# An N-acetyltransferase surface and a three-helix minibinder

The target was an N-acetyltransferase from Deinococcus, possibly a single domain of it; such enzymes move an acetyl group from acetyl-CoA onto an amine. The chosen site poses a mixed chemical problem. The target's acidic residues E65, E68, E91 and E95 lie among nonpolar and aromatic ones, M66, P70, W90, P93 and L127, with H92 and the polar Q69 and Q94 close by. A binder has to cover the greasy surface without stranding the charges, using side chains that suit each in turn.

Target sequence: MQKTITYLEMKSPDQLKPKHHPEHVLEVRVCKHQDYRLNRFFYQWIGSAYRWTDRLPWSDEKWQEMCEQPGVHLAIVYLDHTPIGYAELWEHPQECEIKFFGLADRYIGRGLGGPALTRVIEAAWSLGAHRVFLNTCDWDHPNALKNYLARGFQVYHEETV

The binder was a 63-residue protein whose first and third helices faced this site.

Starting binder sequence: MTEEEKLRKKLRRFISWLKRTLVRRKGKEMSSKEQREFEKFLKKLTVDQLFKMYYKLFNELQR

In silico complex, binder last:
Amino acid sequence: MQKTITYLEMKSPDQLKPKHHPEHVLEVRVCKHQDYRLNRFFYQWIGSAYRWTDRLPWSDEKWQEMCEQPGVHLAIVYLDHTPIGYAELWEHPQECEIKFFGLADRYIGRGLGGPALTRVIEAAWSLGAHRVFLNTCDWDHPNALKNYLARGFQVYHEETV
Amino acid sequence: MTEEEKLRKKLRRFISWLKRTLVRRKGKEMSSKEQREFEKFLKKLTVDQLFKMYYKLFNELQR
């Protein structure tokens, strides 16, 4: 069974094609304090809808080591003051990776993905990056790639494994 | 602070954290003296040298 990994980048904030929800204003807030237990909580909760499994067997020490690096940011997506999703942003000195992004299962398919991703991308740019990048697998949620492309990301590499 | 100065400070902060963490992975701890000497060393490096060191240490941590 083949798996396609698509590598996406945005080289300027001007490339962002924002999406706004007609009835809801989503907010993204970047946590100012690191706590790997929050990263693990969101990964386990949100990631279940996307079948994320790679981090599940990590020890507490590995969770802390990976999630509490100085460039790792937990960004929480809010709908009406309620957390409904998150992103994990990995800040390098001049670029930012969107390592994870997702909404909880009950909020998928409601037109919230584009607006939420818009706010996440804005948060990534606010870290001072000159480039925002990510990769996504076709085994993730079926509309993930479409959402990234619709926001103005461009493919720079693709591989099949 | 200039953009280059901001970048150099960020690089040194990230590299220092990575170095301490990789040392701890080996069951050791950097002393205060070792940390100060490493910081002095980083301040002498060019931006290009700092970038190379950052990615080397970052990639090592991912293993």
């Amino acid at each position: 069974m083949q798996k396609t990994i698509t590598y996406l980048e945005m080289k300027s904030p001007d490339q962002l094609k924002p999406k706004h929800h007609p009835e809801h204003v989503l907010e993204v807030r970047v946590c100012k304090h690191q706590d790997y237990r929050l990263n693990r909580f969101f990964y386990q909760w949100i990631g279940s809808a996307y079948r994320w499994t790679d981090r599940l067997p990590w020890s507490d020490e590995k969770w802390q080591e990976m999630c509490e690096q100085p460039g790792v940011h937990l960004a929480i997506v809010y709908l009406d003051h309620t957390p409904i999703g998150y992103a994990e942003l990995w800040e390098h000195p001049q670029e930012c990776e969107i390592k994870f992004f997702g909404l909880a299962d009950r909020y998928i398919g409601r037109g919230l993905g584009g607006p939420a991703l818009t706010r996440v991308i804005e948060a990534a740019w606010s870290l001072g990056a000159h480039r925002v990048f990510l990769n996504t697998c076709d085994w993730d949620h079926p509309n993930a790639l479409k959402n990234y492309l619709a926001r103005g990301f461009q493919v720079y590499h693709e591989e099949t494994v | 602070m200039t953009e280059e100065e901001k970048l150099r400070k960020k690089l040194r902060r990230f590299i220092s954290w990575l170095k301490r963490t990789l040392v701890r992975r080996k069951g050791k701890e950097m002393s205060s003296k070792e940390q100060r000497e490493f910081e002095k060393f980083l301040k002498k490096l060019t931006v290009d040298q700092l970038f190379k060191m950052y990615y080397k240490l970052f990639n090592e941590l991912q293993r």

Every structure and every outcome below was computed by a prediction model, and none has been tested by experiment. Each mutant was compared with the parent sequence, meaning the best design at that point.

## 1. K26A

The change K26A fell in the binder's helix 1, where K26 had no lasting contact with the target. Scored K26A. Predicted verdict: neutral. The parent sequence was kept. A26 did not touch the target either, although the neighboring binder residue R25 no longer lay against the target's E65. The small effect probably reflects a side chain that took no direct part in the interface.

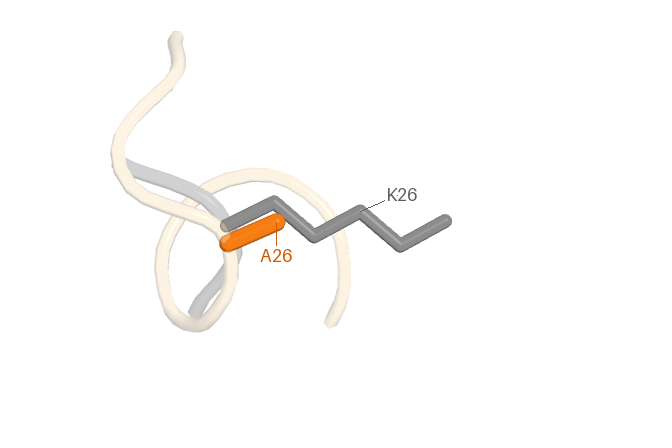
Close-up of K26A, with the old side chain in gray and the new one in orange; no target residue, which would be blue, is close enough to be drawn. Throughout, dashed lines are the polar contacts of just the one model drawn; a bond that most other predictions lack is treated as absent in the text.

## 2. S31T

S31 sat in a loop of the binder, away from the target, and the change S31T added one methyl group there. Relative to the parent sequence, the S31T mutant was predicted to bind about the same, so the parent stayed in place. T31 made no steady contact with the target. A slightly larger side chain that still met nothing would be expected to matter little.

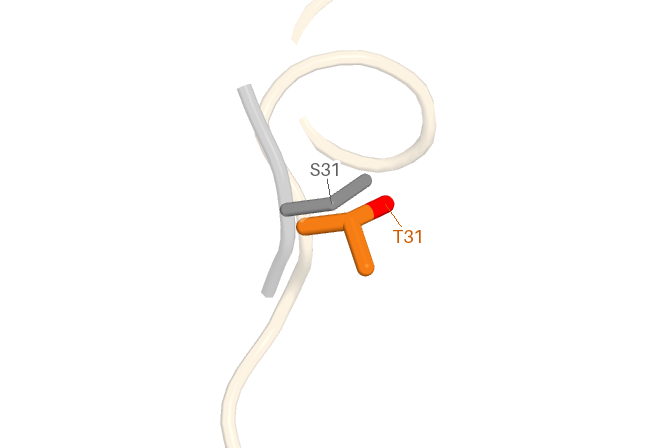
Close-up of S31T; no target residue is close enough to be drawn.

## 3. Y54R and Y55P

This mutant carried two changes in helix 3, Y54R and Y55P. In the parent sequence, Y54 hydrogen-bonded to the target's H92 and lay against H92 and P93, while Y55 covered H92 and hydrogen-bonded to E95. With both changes introduced, the predicted affinity for the target fell sharply, and the mutant was set aside. The model reached no reliable placement for it, so its new contacts cannot be read. Proline commonly disrupts helices, which may have contributed, but the pair was not separated.

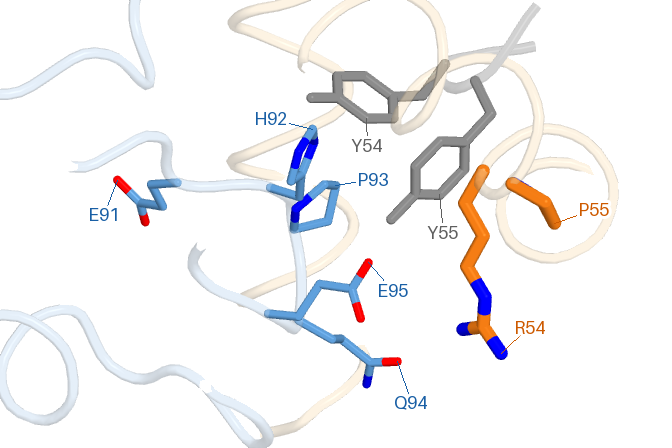
Close-up of Y54R and Y55P, laid onto the earlier design's pose, with target residues E91, H92, P93, Q94 and E95.

## 4. R25A and Y55F

Here R25A in helix 1 was combined with Y55F in helix 3. R25 had formed a salt bridge with the target's E65 and rested against it; Y55 had covered H92 and hydrogen-bonded to E95. Predicted binding after the paired changes was much weaker, and the parent sequence was retained. A25 only grazed E65, and F55 only grazed H92. The mutant had lost both a positive charge facing an acid and a tyrosine hydroxyl, a likely cause, though the share of each is unknown.

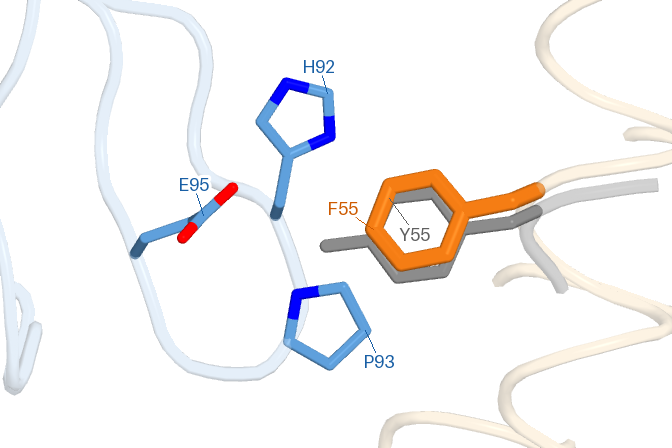
Close-up of Y55F, with target residues H92, P93 and E95.

## 5. F14Y

F14, in helix 1, lay across the target's P70, G71, E91, H92 and P93. The change F14Y kept the aromatic ring and added a hydroxyl. Scored F14Y. Predicted verdict: neutral, and the parent sequence stood. Y14 still covered P70, G71, H92 and P93, and it gained hydrogen bonds to E91, including one to its backbone. W17 of the binder also came to rest on E65. The retained ring probably preserved most of what F14 had supplied, while the added polar contacts brought no clear predicted benefit.

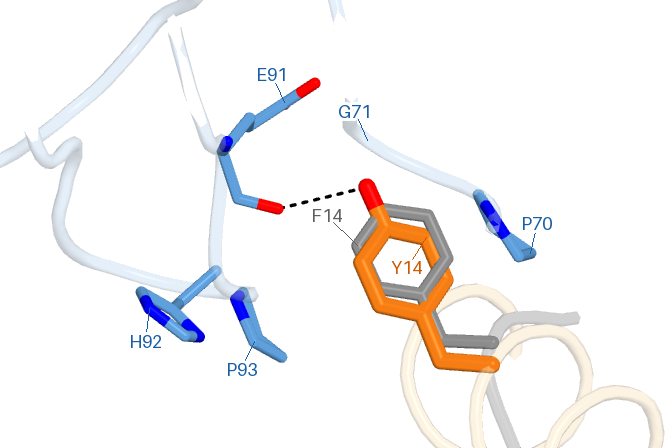
Close-up of F14Y, with target residues P70, G71, E91, H92 and P93.

## 6. L7N and L61Y

Two changes were made together: L7N in helix 1 and L61Y in helix 3. L7 had packed against the target's P93 and Q94, and L61 against E65 and Q69. Relative to the parent sequence, the double mutant was predicted to bind far worse, and it was not carried forward. N7 lost its hold on the target. Y61 gained a hydrogen bond to E65 but no longer covered Q69, while the binder's T21 and R25 both lost packing on E65 and K10 shifted from P93 to E91. Asparagine is a poor replacement for a nonpolar contact, but this mutant alone could not divide the blame.

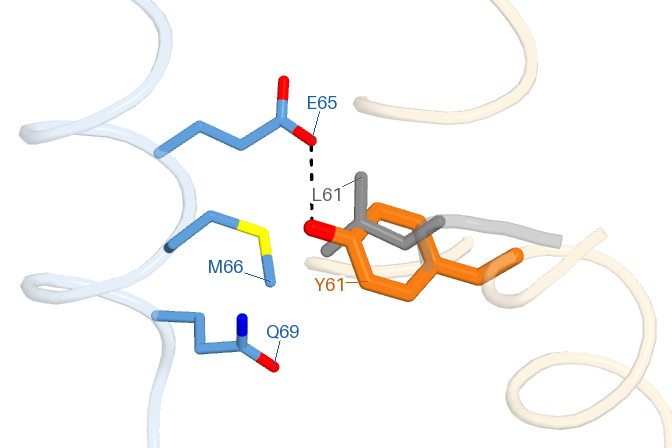
Close-up of L61Y, with target residues E65, M66 and Q69.

## 7. L7A

The change L7A tested position 7 by itself, again starting from a leucine that lay on the target's P93 and Q94. With L7A introduced, the predicted affinity for the target fell, plainly but not drastically. The parent sequence remained. A7 was too short to keep a steady contact, and nearby K10 and F14 of the binder lost packing on P93 and H92 respectively. The likely reason is lost nonpolar bulk.

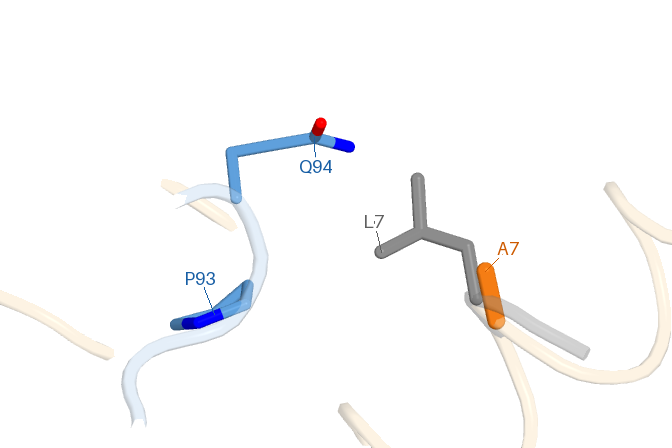
Close-up of L7A, with target residues P93 and Q94.

## 8. Q62M

Q62, in helix 3, made only marginal contact with the target's M66, Q69 and W90. The change Q62M replaced its polar amide with a flexible nonpolar chain. Predicted binding after Q62M was stronger, and this mutant became the new parent sequence. M62 settled against M66 and W90, and the binder's L61 also reached M66. A nonpolar side chain probably suited these nonpolar neighbors better than glutamine did.

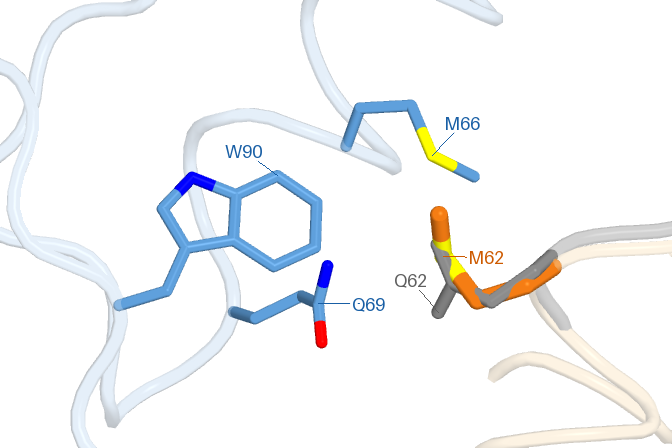
Close-up of Q62M, with target residues M66, Q69 and W90.

## 9. L11D

L11, in helix 1, lay against the target's P93. The change L11D put a negative charge in its place. Scored L11D. Predicted verdict: a large loss, so the Q62M parent was kept. No dependable arrangement emerged for the mutant, and its contacts remain unknown. A charged group facing nonpolar proline, with no partner evident, is a plausible cause.

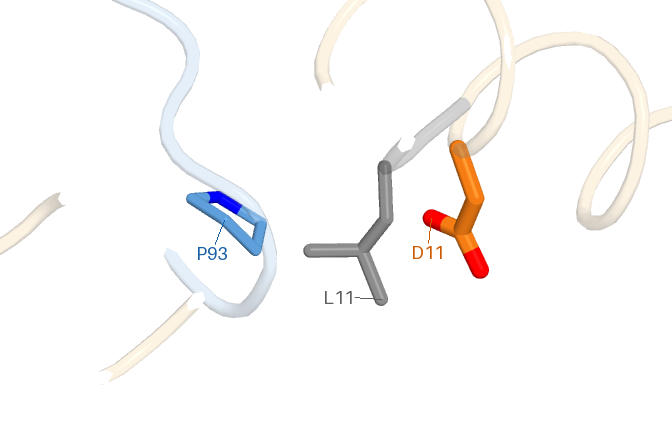
Close-up of L11D, with target residue P93.

## 10. Y54F

The change Y54F removed only the hydroxyl of Y54, which had hydrogen-bonded to the target's H92 while the residue packed against H92 and P93. Relative to the parent sequence, the mutant was predicted to bind far worse, and it was dropped. F54 still lay on P93 but had lost both kinds of contact with H92, and the binder's L61 no longer reached M66. The missing hydroxyl, and with it the hydrogen bond, probably accounts for much of the loss.

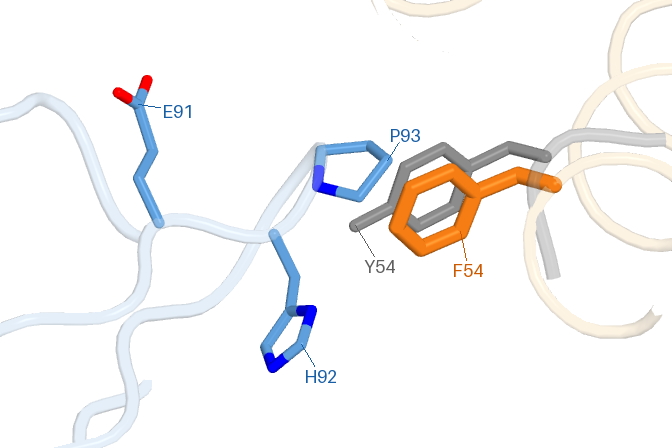
Close-up of Y54F, with target residues E91, H92 and P93.

## 11. F51I

F51, in helix 3, packed against the target's P93 and Q94. The change F51I exchanged its ring for a smaller, branched nonpolar side chain. With F51I introduced, the predicted affinity for the target rose, and the mutant became the parent sequence. I51 itself made only light contact with P93 and Q94. Elsewhere, K10 gained a hydrogen bond to the backbone of P93 and Y55 came to lie on P93, while F14 lost H92. These mixed shifts do not clearly explain the gain.

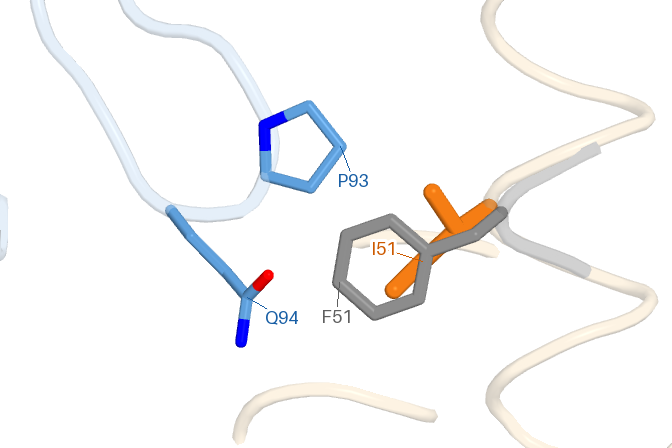
Close-up of F51I, with target residues P93 and Q94.

## 12. F14I

In the new parent sequence, F14 lay against the target's P70, G71 and E91. The change F14I removed the aromatic ring. Predicted binding after F14I was much weaker, and the parent was retained. I14 kept only P70; K10 of the binder lost its contacts with P93, and W17 lost E65. Isoleucine probably covered too little surface where an aromatic ring had fitted.

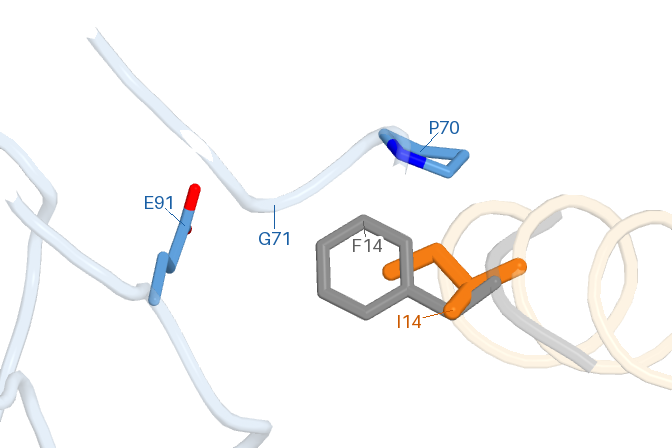
Close-up of F14I, with target residues P70, G71 and E91.

## 13. Y55L

Y55 now packed against the target's P93. The change Y55L took away both its ring and its hydroxyl. Scored Y55L. Predicted verdict: loss, and the parent sequence was left unchanged. L55 made no steady contact with the target, and the neighboring Y54 lost its packing on H92, although F14 regained that residue. Leucine probably could not replace the broad, partly polar surface of tyrosine.

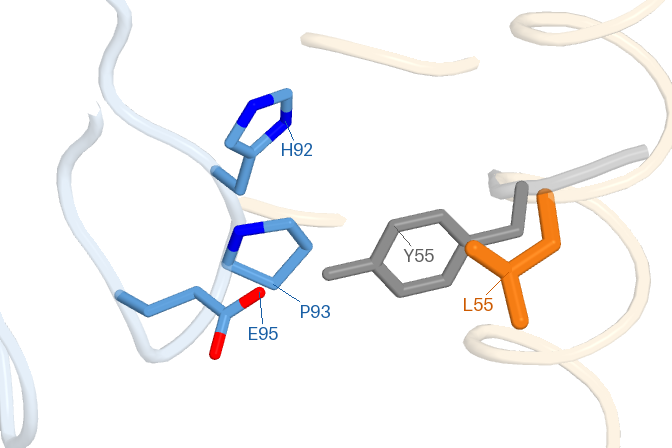
Close-up of Y55L, with target residues H92, P93 and E95.

## 14. S16G

S16, in helix 1, had no steady contact with the target. The change S16G removed its side chain. Relative to the parent sequence, the mutant was predicted to bind about the same, and it was not adopted. G16 touched nothing on the target. Glycine often loosens helices, but no cost to binding was predicted here.

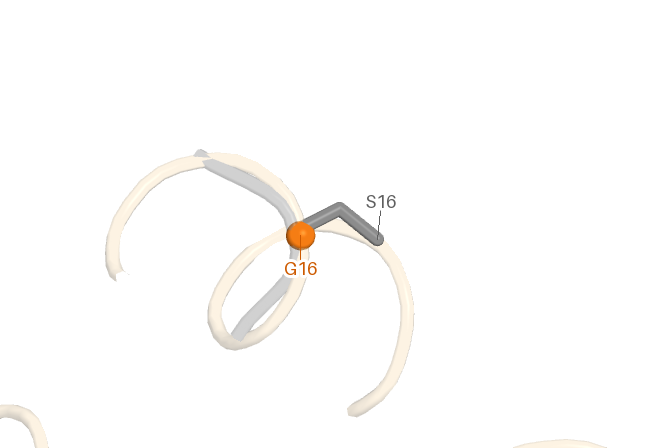
Close-up of S16G; no target residue is close enough to be drawn.

## 15. E5Q and S31T

This mutant joined E5Q, in helix 1, with S31T, in the loop. Neither E5 nor S31 had touched the target. With both changes introduced, the predicted affinity for the target held steady, and the parent sequence stayed. Q5 and T31 also stayed clear of the target, though W17 of the binder lost its packing on E65. Distance from the interface probably explains the weak effect, even with a charge removed.

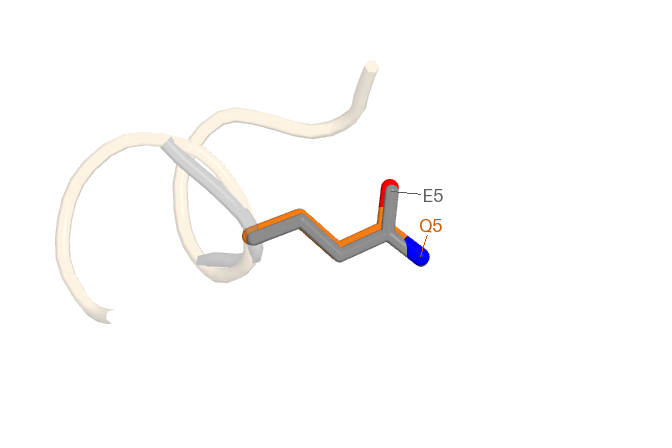
Close-up of E5Q; no target residue is close enough to be drawn.

## 16. L11A and S32K

L11A, in helix 1, was paired with S32K, in helix 2. L11 had lain against the target's P93, whereas S32 had touched nothing there. Predicted binding after the paired changes was stronger, and the double mutant became the parent sequence. A11 still met P93, and K32 made no steady contact. F14 regained H92 and P93, while K10 gained packing on E91 but lost its hydrogen bond to the backbone of P93. The smaller alanine may have let its neighbors settle closer, but the gain cannot be assigned to either change.

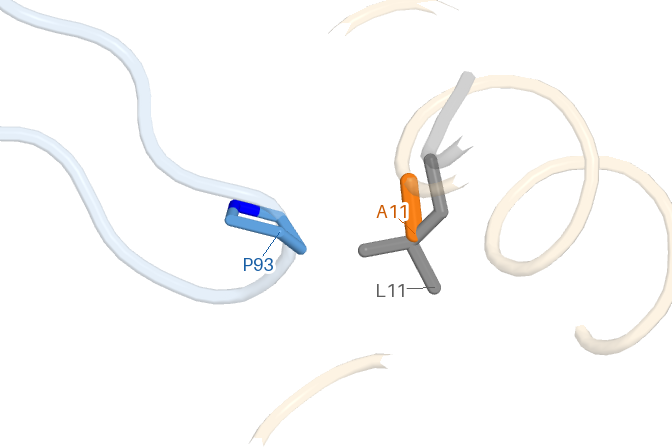
Close-up of L11A, with target residue P93.

## 17. R13L

R13, in helix 1, only skimmed the target's P70. The change R13L replaced its positive charge with a nonpolar side chain. Scored R13L. Predicted verdict: neutral, and the parent sequence was kept. L13 had no steady contact with the target. So slight a contact probably contributed little to begin with.

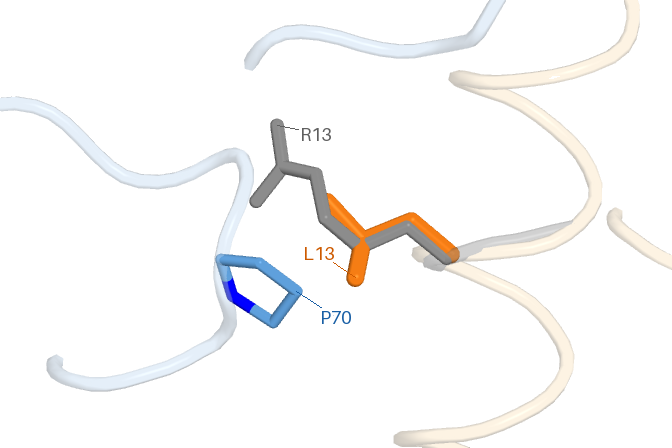
Close-up of R13L, with target residue P70.

## The final design

The best design overall was therefore the mutant carrying Q62M, F51I, L11A and S32K, which was predicted to bind far better than the starting binder.

Final binder sequence: MTEEEKLRKKARRFISWLKRTLVRRKGKEMSKKEQREFEKFLKKLTVDQLIKMYYKLFNELMR

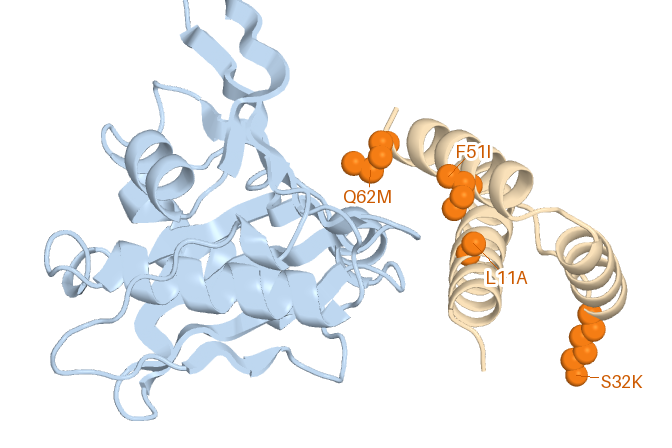
The whole final complex, with the target in pale blue, the binder in pale orange and the side chains that differ from the start shown as orange spheres.

## What this target wants from a binder

The predictions favored a binder that met the target's H92 and P93 with tyrosines and nonpolar side chains. Position 54 needed tyrosine, since losing the hydroxyl alone was costly. Position 55 also favored tyrosine over leucine; phenylalanine was tried there only alongside R25A, so its own effect is uncertain. Position 14 called for an aromatic ring, with phenylalanine and tyrosine about equal and isoleucine much poorer.

Around these, position 7 favored leucine over alanine, and position 62 favored methionine, which faced the target's M66 and W90. More bulk was not always better: isoleucine surpassed phenylalanine at position 51, and alanine at position 11 was accepted in a mutant that improved, though S32K came with it. Aspartate at position 11 was strongly disfavored.

Positive charge had natural partners in the target's acids. In the final model, K10 paired with E91 and R25 with E65, but K10 was never changed and R25 never changed alone, so their importance is an expectation. Changes at positions 5, 13, 16, 26 and 31, which touched the target lightly or not at all, had little predicted effect. The predictions thus advise keeping the tyrosines and the ring at position 14, matching nonpolar surface with nonpolar side chains of fitting size, and avoiding acidic groups against P93.